Scientist: The target is a bacterial DUF952 domain-containing protein: MTDSLIYKIAPRALWQAAEAAGRFEGAPVDVADGFIHFSTSAQVAETAAKHFAGQDDLLLVAVRTERLDPALLRYEPSRGGDLFPHLYGPLDLQAVAWVRELPLGPHGRHLFPAFEG

The starting design is an 82-residue minibinder: QSLSSFSRRKQEALERAYRESPRFRERVARVLSERQRRGLRLFLALARAASSPAFLLNQFNQRFGRRPEFRRLVEEAAREAQ

Where do they meet?

Colleague: The structures and binding effects here all come from computation, with nothing measured. On binder helix 3, Leu42, Phe43 and Leu46 gather around target Pro28, while Arg35 lies along target Val31 to Gly34. On binder helix 4, Phe55 meets target Ala53 and Gln55, Gln59 meets target His51 and Phe52, Phe60 touches target Pro28, and Arg63 forms a salt bridge with target Asp33.

Scientist: Is the F43L mutant worth pursuing for binding?

Colleague: No, it's predicted to bind worse. Binder Phe43 rests on target Pro28, and with leucine the complex can't be placed reliably. Aromatic rings stack well against proline, which may be what leucine misses.

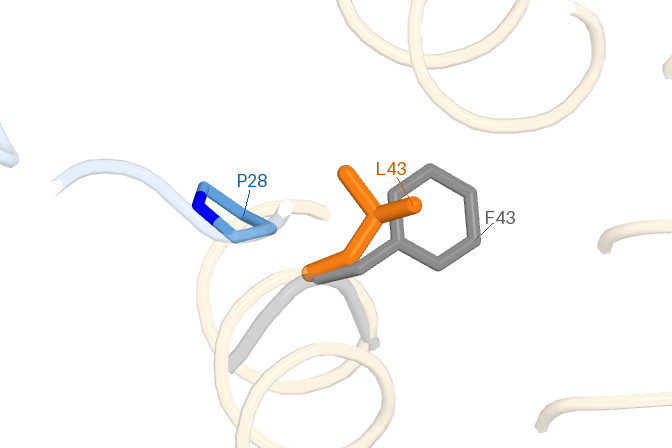
F43L overlaid on the parent's pose beside target Pro28, with the old side chain gray, the new one orange and target residues blue. Dashes in these pictures mark polar contacts in a single prediction; the text counts only contacts that most of the models share.

Scientist: Would the binder bind better or worse after Q36Y/Q59I?

Colleague: Worse, the prediction says. Binder Gln36 only grazes target Ala32, while Gln59 lies against target His51 and Phe52. The mutant has no dependable pose, and I can't separate the bulkier tyrosine from the nonpolar isoleucine.

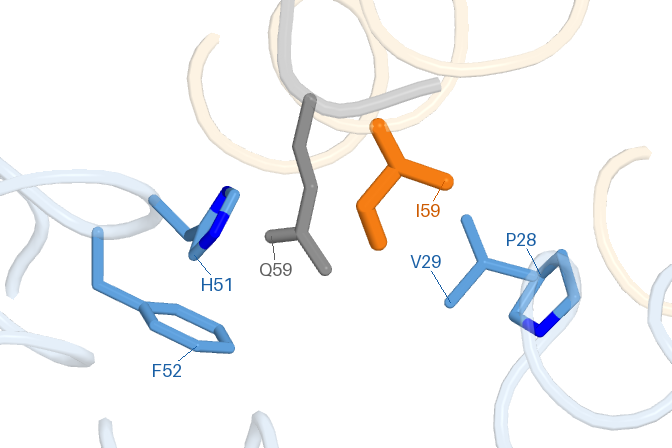
Q59I with target Pro28, Val29, His51 and Phe52.

Scientist: Say whether G39A/Q59A raises binding.

Colleague: It doesn't; it lowers predicted binding. Binder Gly39, on helix 3, skims target Pro28, Val31 and Ala32. The mutant adds a methyl there and shortens the side chain reaching target His51 and Phe52. Its placement is uncertain, and either substitution could be responsible.

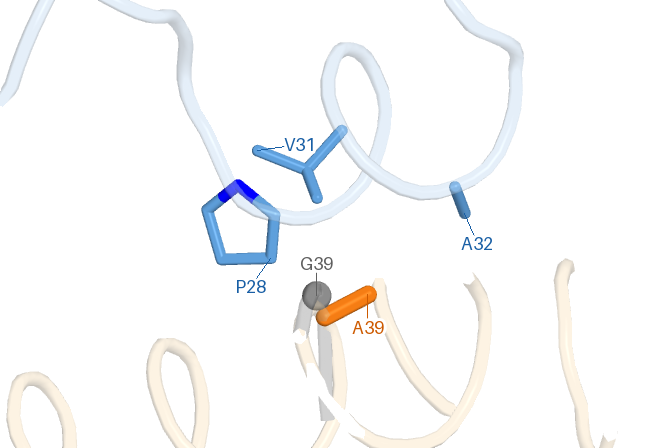
G39A with target Pro28, Val31 and Ala32.

Scientist: Is Q59K/F60W worth pursuing?

Colleague: No, it's expected to bind worse, with no trustworthy pose. Lysine brings a charge where glutamine meets target His51 and Phe52, and tryptophan enlarges the ring touching target Pro28. Either might fit poorly.

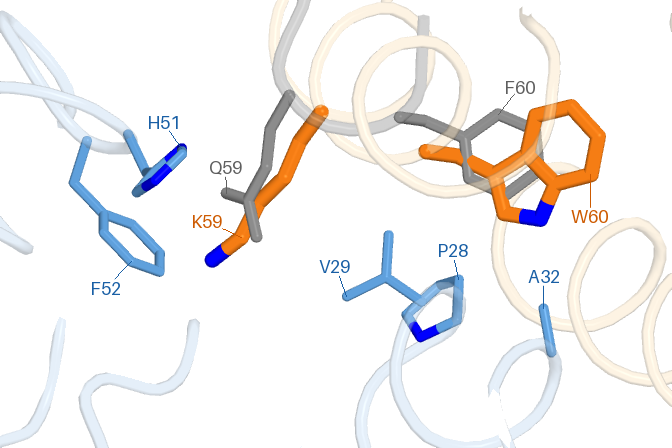
Q59K/F60W overlaid on the parent's pose near target Pro28, His51 and Phe52.

Scientist: Better or worse after L42F/L56W?

Colleague: Worse, as modelled. Binder Leu42 sits against target Ala27 and Pro28, and Leu56, on helix 4, just brushes target Gln55. Both substitutions add bulk, so crowding is plausible, but the mutant's geometry is too uncertain to show it.

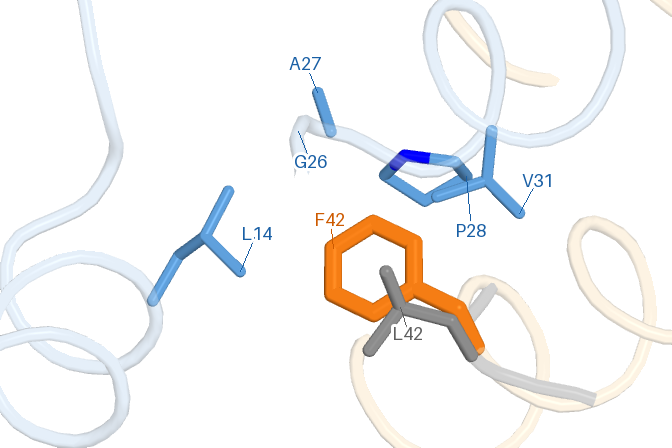
L42F overlaid on the parent's pose near target Ala27, Pro28 and Val31.

Scientist: Say whether R38T raises binding.

Colleague: It doesn't; computed binding falls and the pose becomes unreliable. Binder Arg38 hardly reaches target Val31, so contacts don't explain this. Threonine's branched side chain suits helices poorly and might unsettle helix 3.

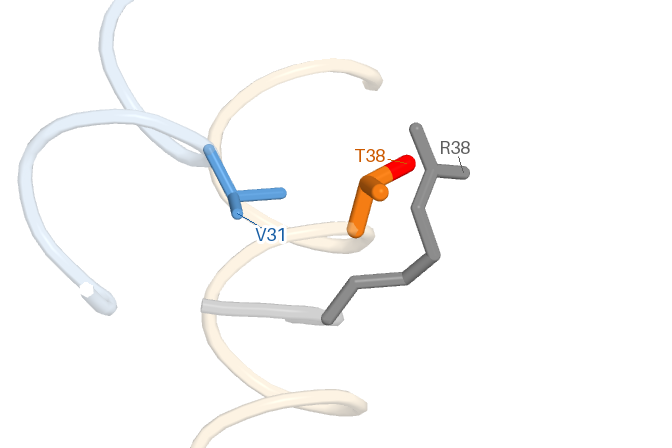
R38T with target Val31.

Scientist: Is the A50I mutant worth pursuing?

Colleague: Yes, it's predicted to bind far better. Ala50, in a binder loop, makes no lasting contact, whereas isoleucine reaches Pro11 on a target strand. The larger nonpolar side chain probably adds an anchor away from target Pro28. This mutant becomes the parent sequence.

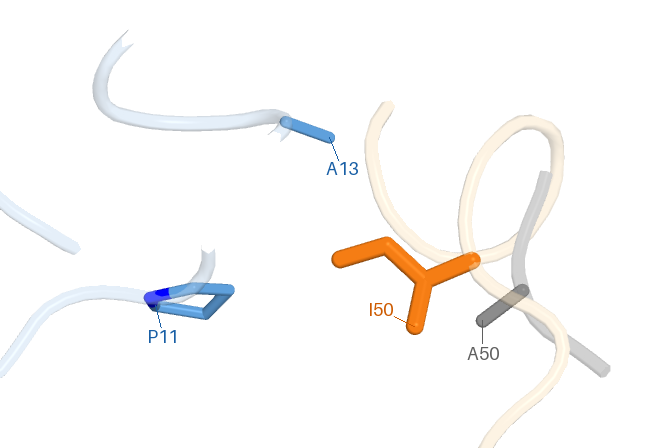
A50I with target Pro11 and Ala13.

Scientist: Would it bind better or worse after I50Q?

Colleague: Worse, by prediction. Glutamine loses isoleucine's hold on target Pro11 and finds no stable replacement. It has enough length, so nonpolar character or branching seems to matter. The binder keeps Ile50.

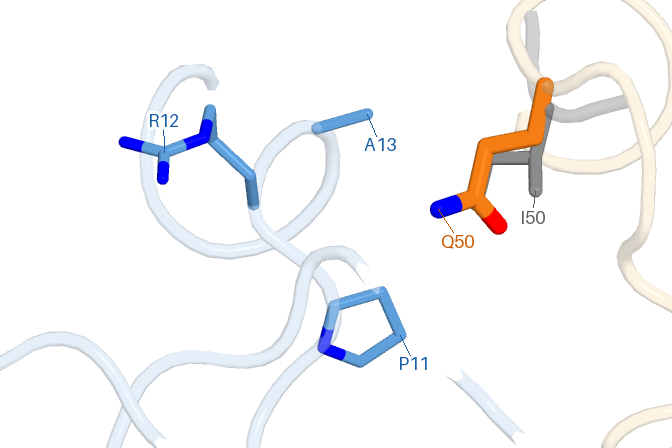
I50Q with target Pro11, Arg12 and Ala13.

Scientist: Does L42E raise binding?

Colleague: It doesn't; it sharply lowers predicted binding. Leucine covers target Ala27 and Pro28, and with glutamate no convincing pose emerges. Burying a carboxylate against those nonpolar side chains would likely mean shedding water without gaining a charged partner.

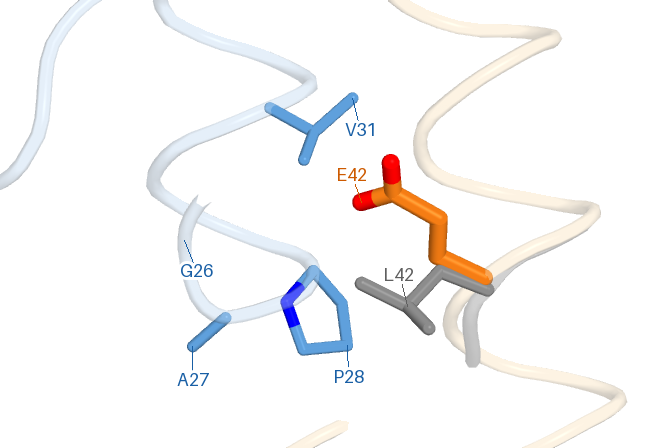
L42E overlaid on the parent's pose near target Gly26, Ala27, Pro28 and Val31.

Scientist: Is F43D worth pursuing?

Colleague: No, expected binding is far worse, and the binder's placement is unresolved. Aspartate replaces the ring on target Pro28 with a short, charged group. Together with F43L, that suggests this position needs a broad aromatic face.

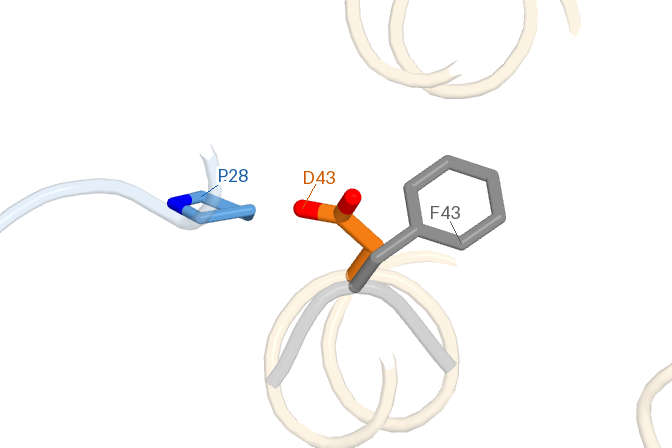
F43D overlaid on the parent's pose beside target Pro28.

Scientist: Better or worse after L42M?

Colleague: Neither; predicted binding is similar. Methionine keeps target Pro28 and trades target Ala27 for Val31, which binder Arg38 now also contacts. A flexible nonpolar chain appears to serve about as well as leucine. The parent sequence retains Leu42.

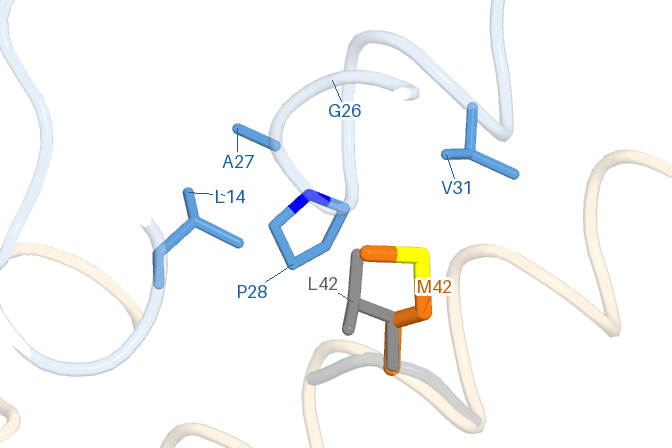
L42M with target Leu14, Ala27, Pro28 and Val31.

Scientist: Say whether S4A/R63I raises binding.

Colleague: It does, by a large predicted margin. Binder position 4, in a loop, has no persistent target contact as either residue. Binder Arg63 lies against target Val29 and pairs with Asp33; isoleucine gives up that salt bridge and nestles among target Pro28, Val29 and Ala32. Along helix 4, binder Ala54, Asn58 and Gln59 gain contacts with target Gln55, His51 and Pro28, respectively. Closer nonpolar packing may outweigh the lost charge pair, though neither substitution is tested alone. Both enter the parent sequence.

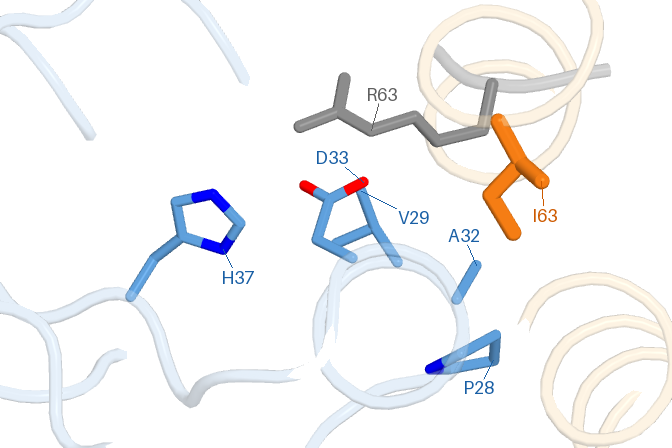
R63I with target Pro28, Val29, Ala32 and Asp33.

Scientist: Is the F55Y mutant worth pursuing?

Colleague: Not for binding; the prediction is about unchanged. In this parent sequence, Phe55 lies against target Pro11 and Phe52. Tyrosine keeps both and adds target Gln55, so the hydroxyl seems tolerated without clear benefit. Phenylalanine stays.

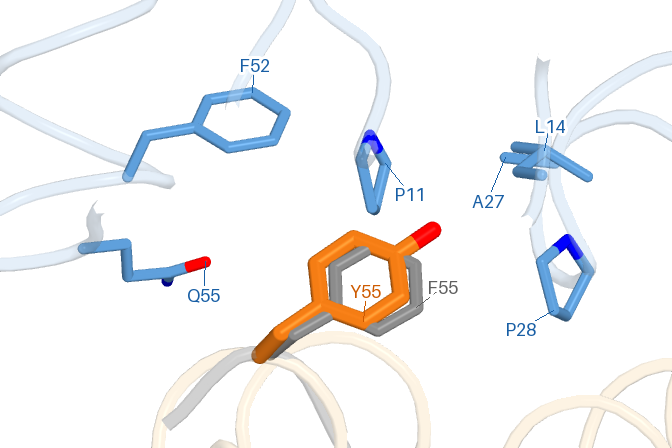
F55Y with target Pro11, Phe52 and Gln55.

Scientist: Would binding be better or worse after G39K/L46K?

Colleague: Far worse, as computed, with no settled pose. Binder Gly39 sits close to target Pro28, Val31 and Ala32, while Leu46 bridges target Leu14 and Pro28. Long, charged lysines probably suit these nonpolar surfaces badly, but I can't apportion the loss.

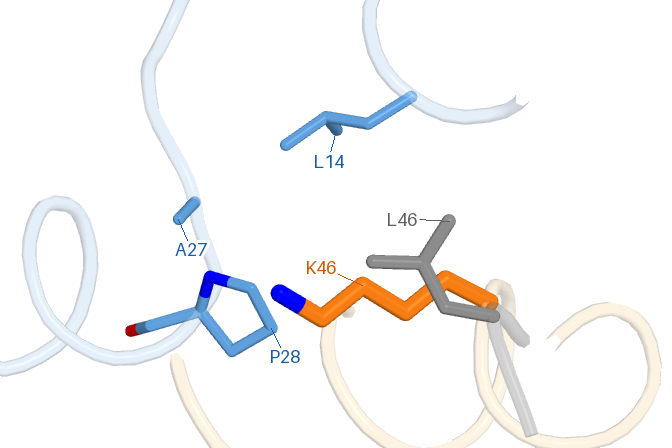
L46K overlaid on the parent's pose near target Leu14, Ala27 and Pro28.

Scientist: Say whether G39A alone raises binding.

Colleague: It does, in the prediction. Glycine's glancing approach to target Pro28, Val31 and Ala32 becomes firm contact, although binder Arg35 loses target Val31. The methyl probably fills a small gap and may steady the helix. That casts suspicion on Q59A in the earlier G39A/Q59A mutant, though the background differs. Ala39 joins the parent sequence.

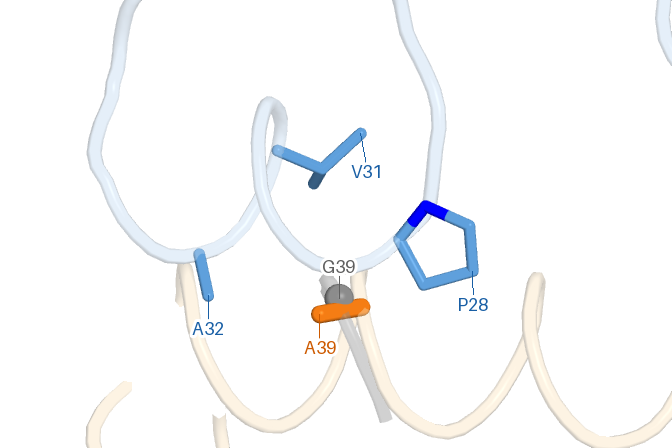
G39A with target Pro28, Val31 and Ala32.

Scientist: Is A39G/F43Y worth pursuing?

Colleague: No, it's modelled as binding worse. Glycine again only skims target Pro28, Val31 and Ala32. Tyrosine preserves the ring contact with target Pro28, and binder Gln62 picks up target His51. Removing the methyl could account for the decline, so tyrosine's own effect is unknown.

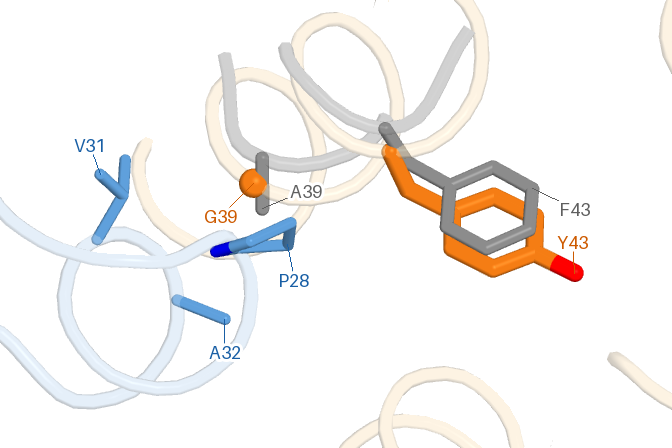
A39G/F43Y with target Pro28, Val31 and Ala32.

Scientist: Better or worse after I63Y?

Colleague: Much worse, according to the prediction. Isoleucine touches target Pro28, Val29 and Ala32, but tyrosine keeps only Ala32. Neighbouring binder Gln62 also shifts from target Val29 to His51. The ring appears too large to sit where isoleucine does.

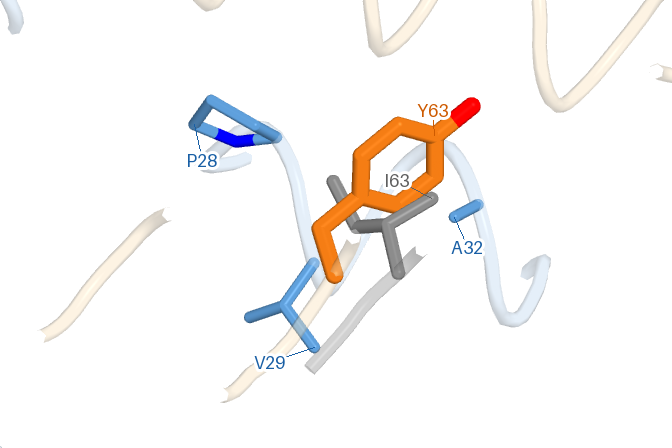
I63Y with target Pro28, Val29 and Ala32.

Scientist: Does N58Q raise binding?

Colleague: It doesn't; computed binding is essentially flat. Binder Asn58 rests against target His51 and hydrogen-bonds to it. The longer glutamine keeps the contact without the bond, suggesting that bond contributes little. Asparagine stays.

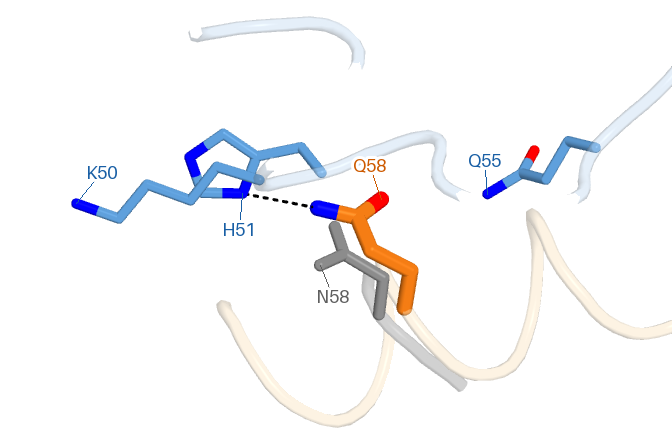
N58Q with target Lys50, His51 and Gln55.

Scientist: Is the A39M mutant worth pursuing?

Colleague: No, it's predicted to bind far worse. Methionine still meets target Val31 and Ala32 but loses Pro28, and binder Ile50 loses a contact with target Ala13. A long side chain in this small space may wedge the partners apart.

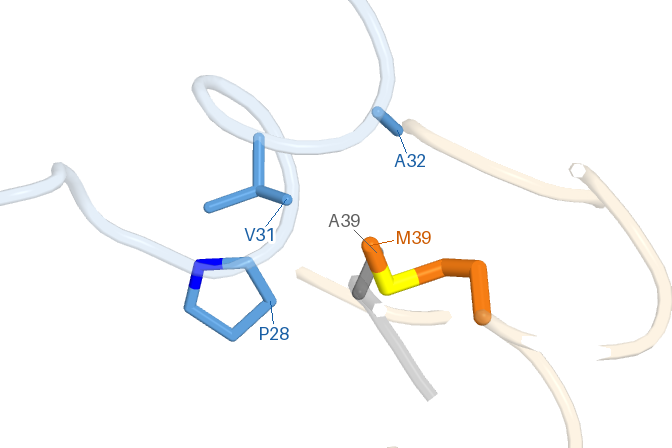
A39M with target Pro28, Val31 and Ala32.

Scientist: Which design comes out best overall?

Colleague: The one carrying S4A/G39A/A50I/R63I, which has a confidently modelled interface and is predicted to bind far better than the start: QSLASFSRRKQEALERAYRESPRFRERVARVLSERQRRALRLFLALARAISSPAFLLNQFNQIFGRRPEFRRLVEEAAREAQ

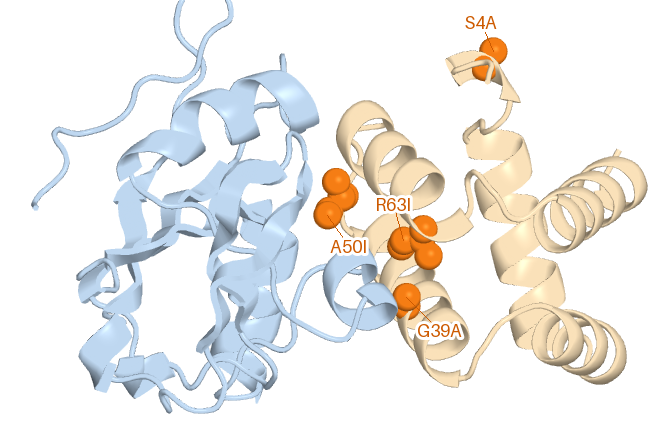
The final complex, with the target pale blue, the binder pale orange and side chains that differ from the start as orange spheres.

Scientist: So what does this target want from a binder?

Colleague: The predictions favor a closely fitted nonpolar surface around target Pro28 and its helical neighbours Val29, Val31 and Ala32. On the binder, that means a small alanine at 39, leucine or methionine at 42, phenylalanine at 43, leucine at 46 and isoleucine at 63. They also favor a second anchor, with binder Ile50 on target Pro11 and Ala13, and nearby phenylalanine or tyrosine at 55 against target Pro11 and Phe52.

Polar residues complete the modelled interface. Binder Arg35 and Gln59 hydrogen-bond to the backbone of target Ala32 and Val29, respectively, though neither bond's value is isolated, and either asparagine or glutamine serves at binder position 58.

The predictions argue against charges facing the nonpolar patch, most clearly at binder positions 42 and 43, and against leucine at 43, glutamine at 50 or threonine at 38. They also disfavor excess bulk, such as methionine at 39 or tyrosine at 63, so each nonpolar side chain should be sized to the space it fills.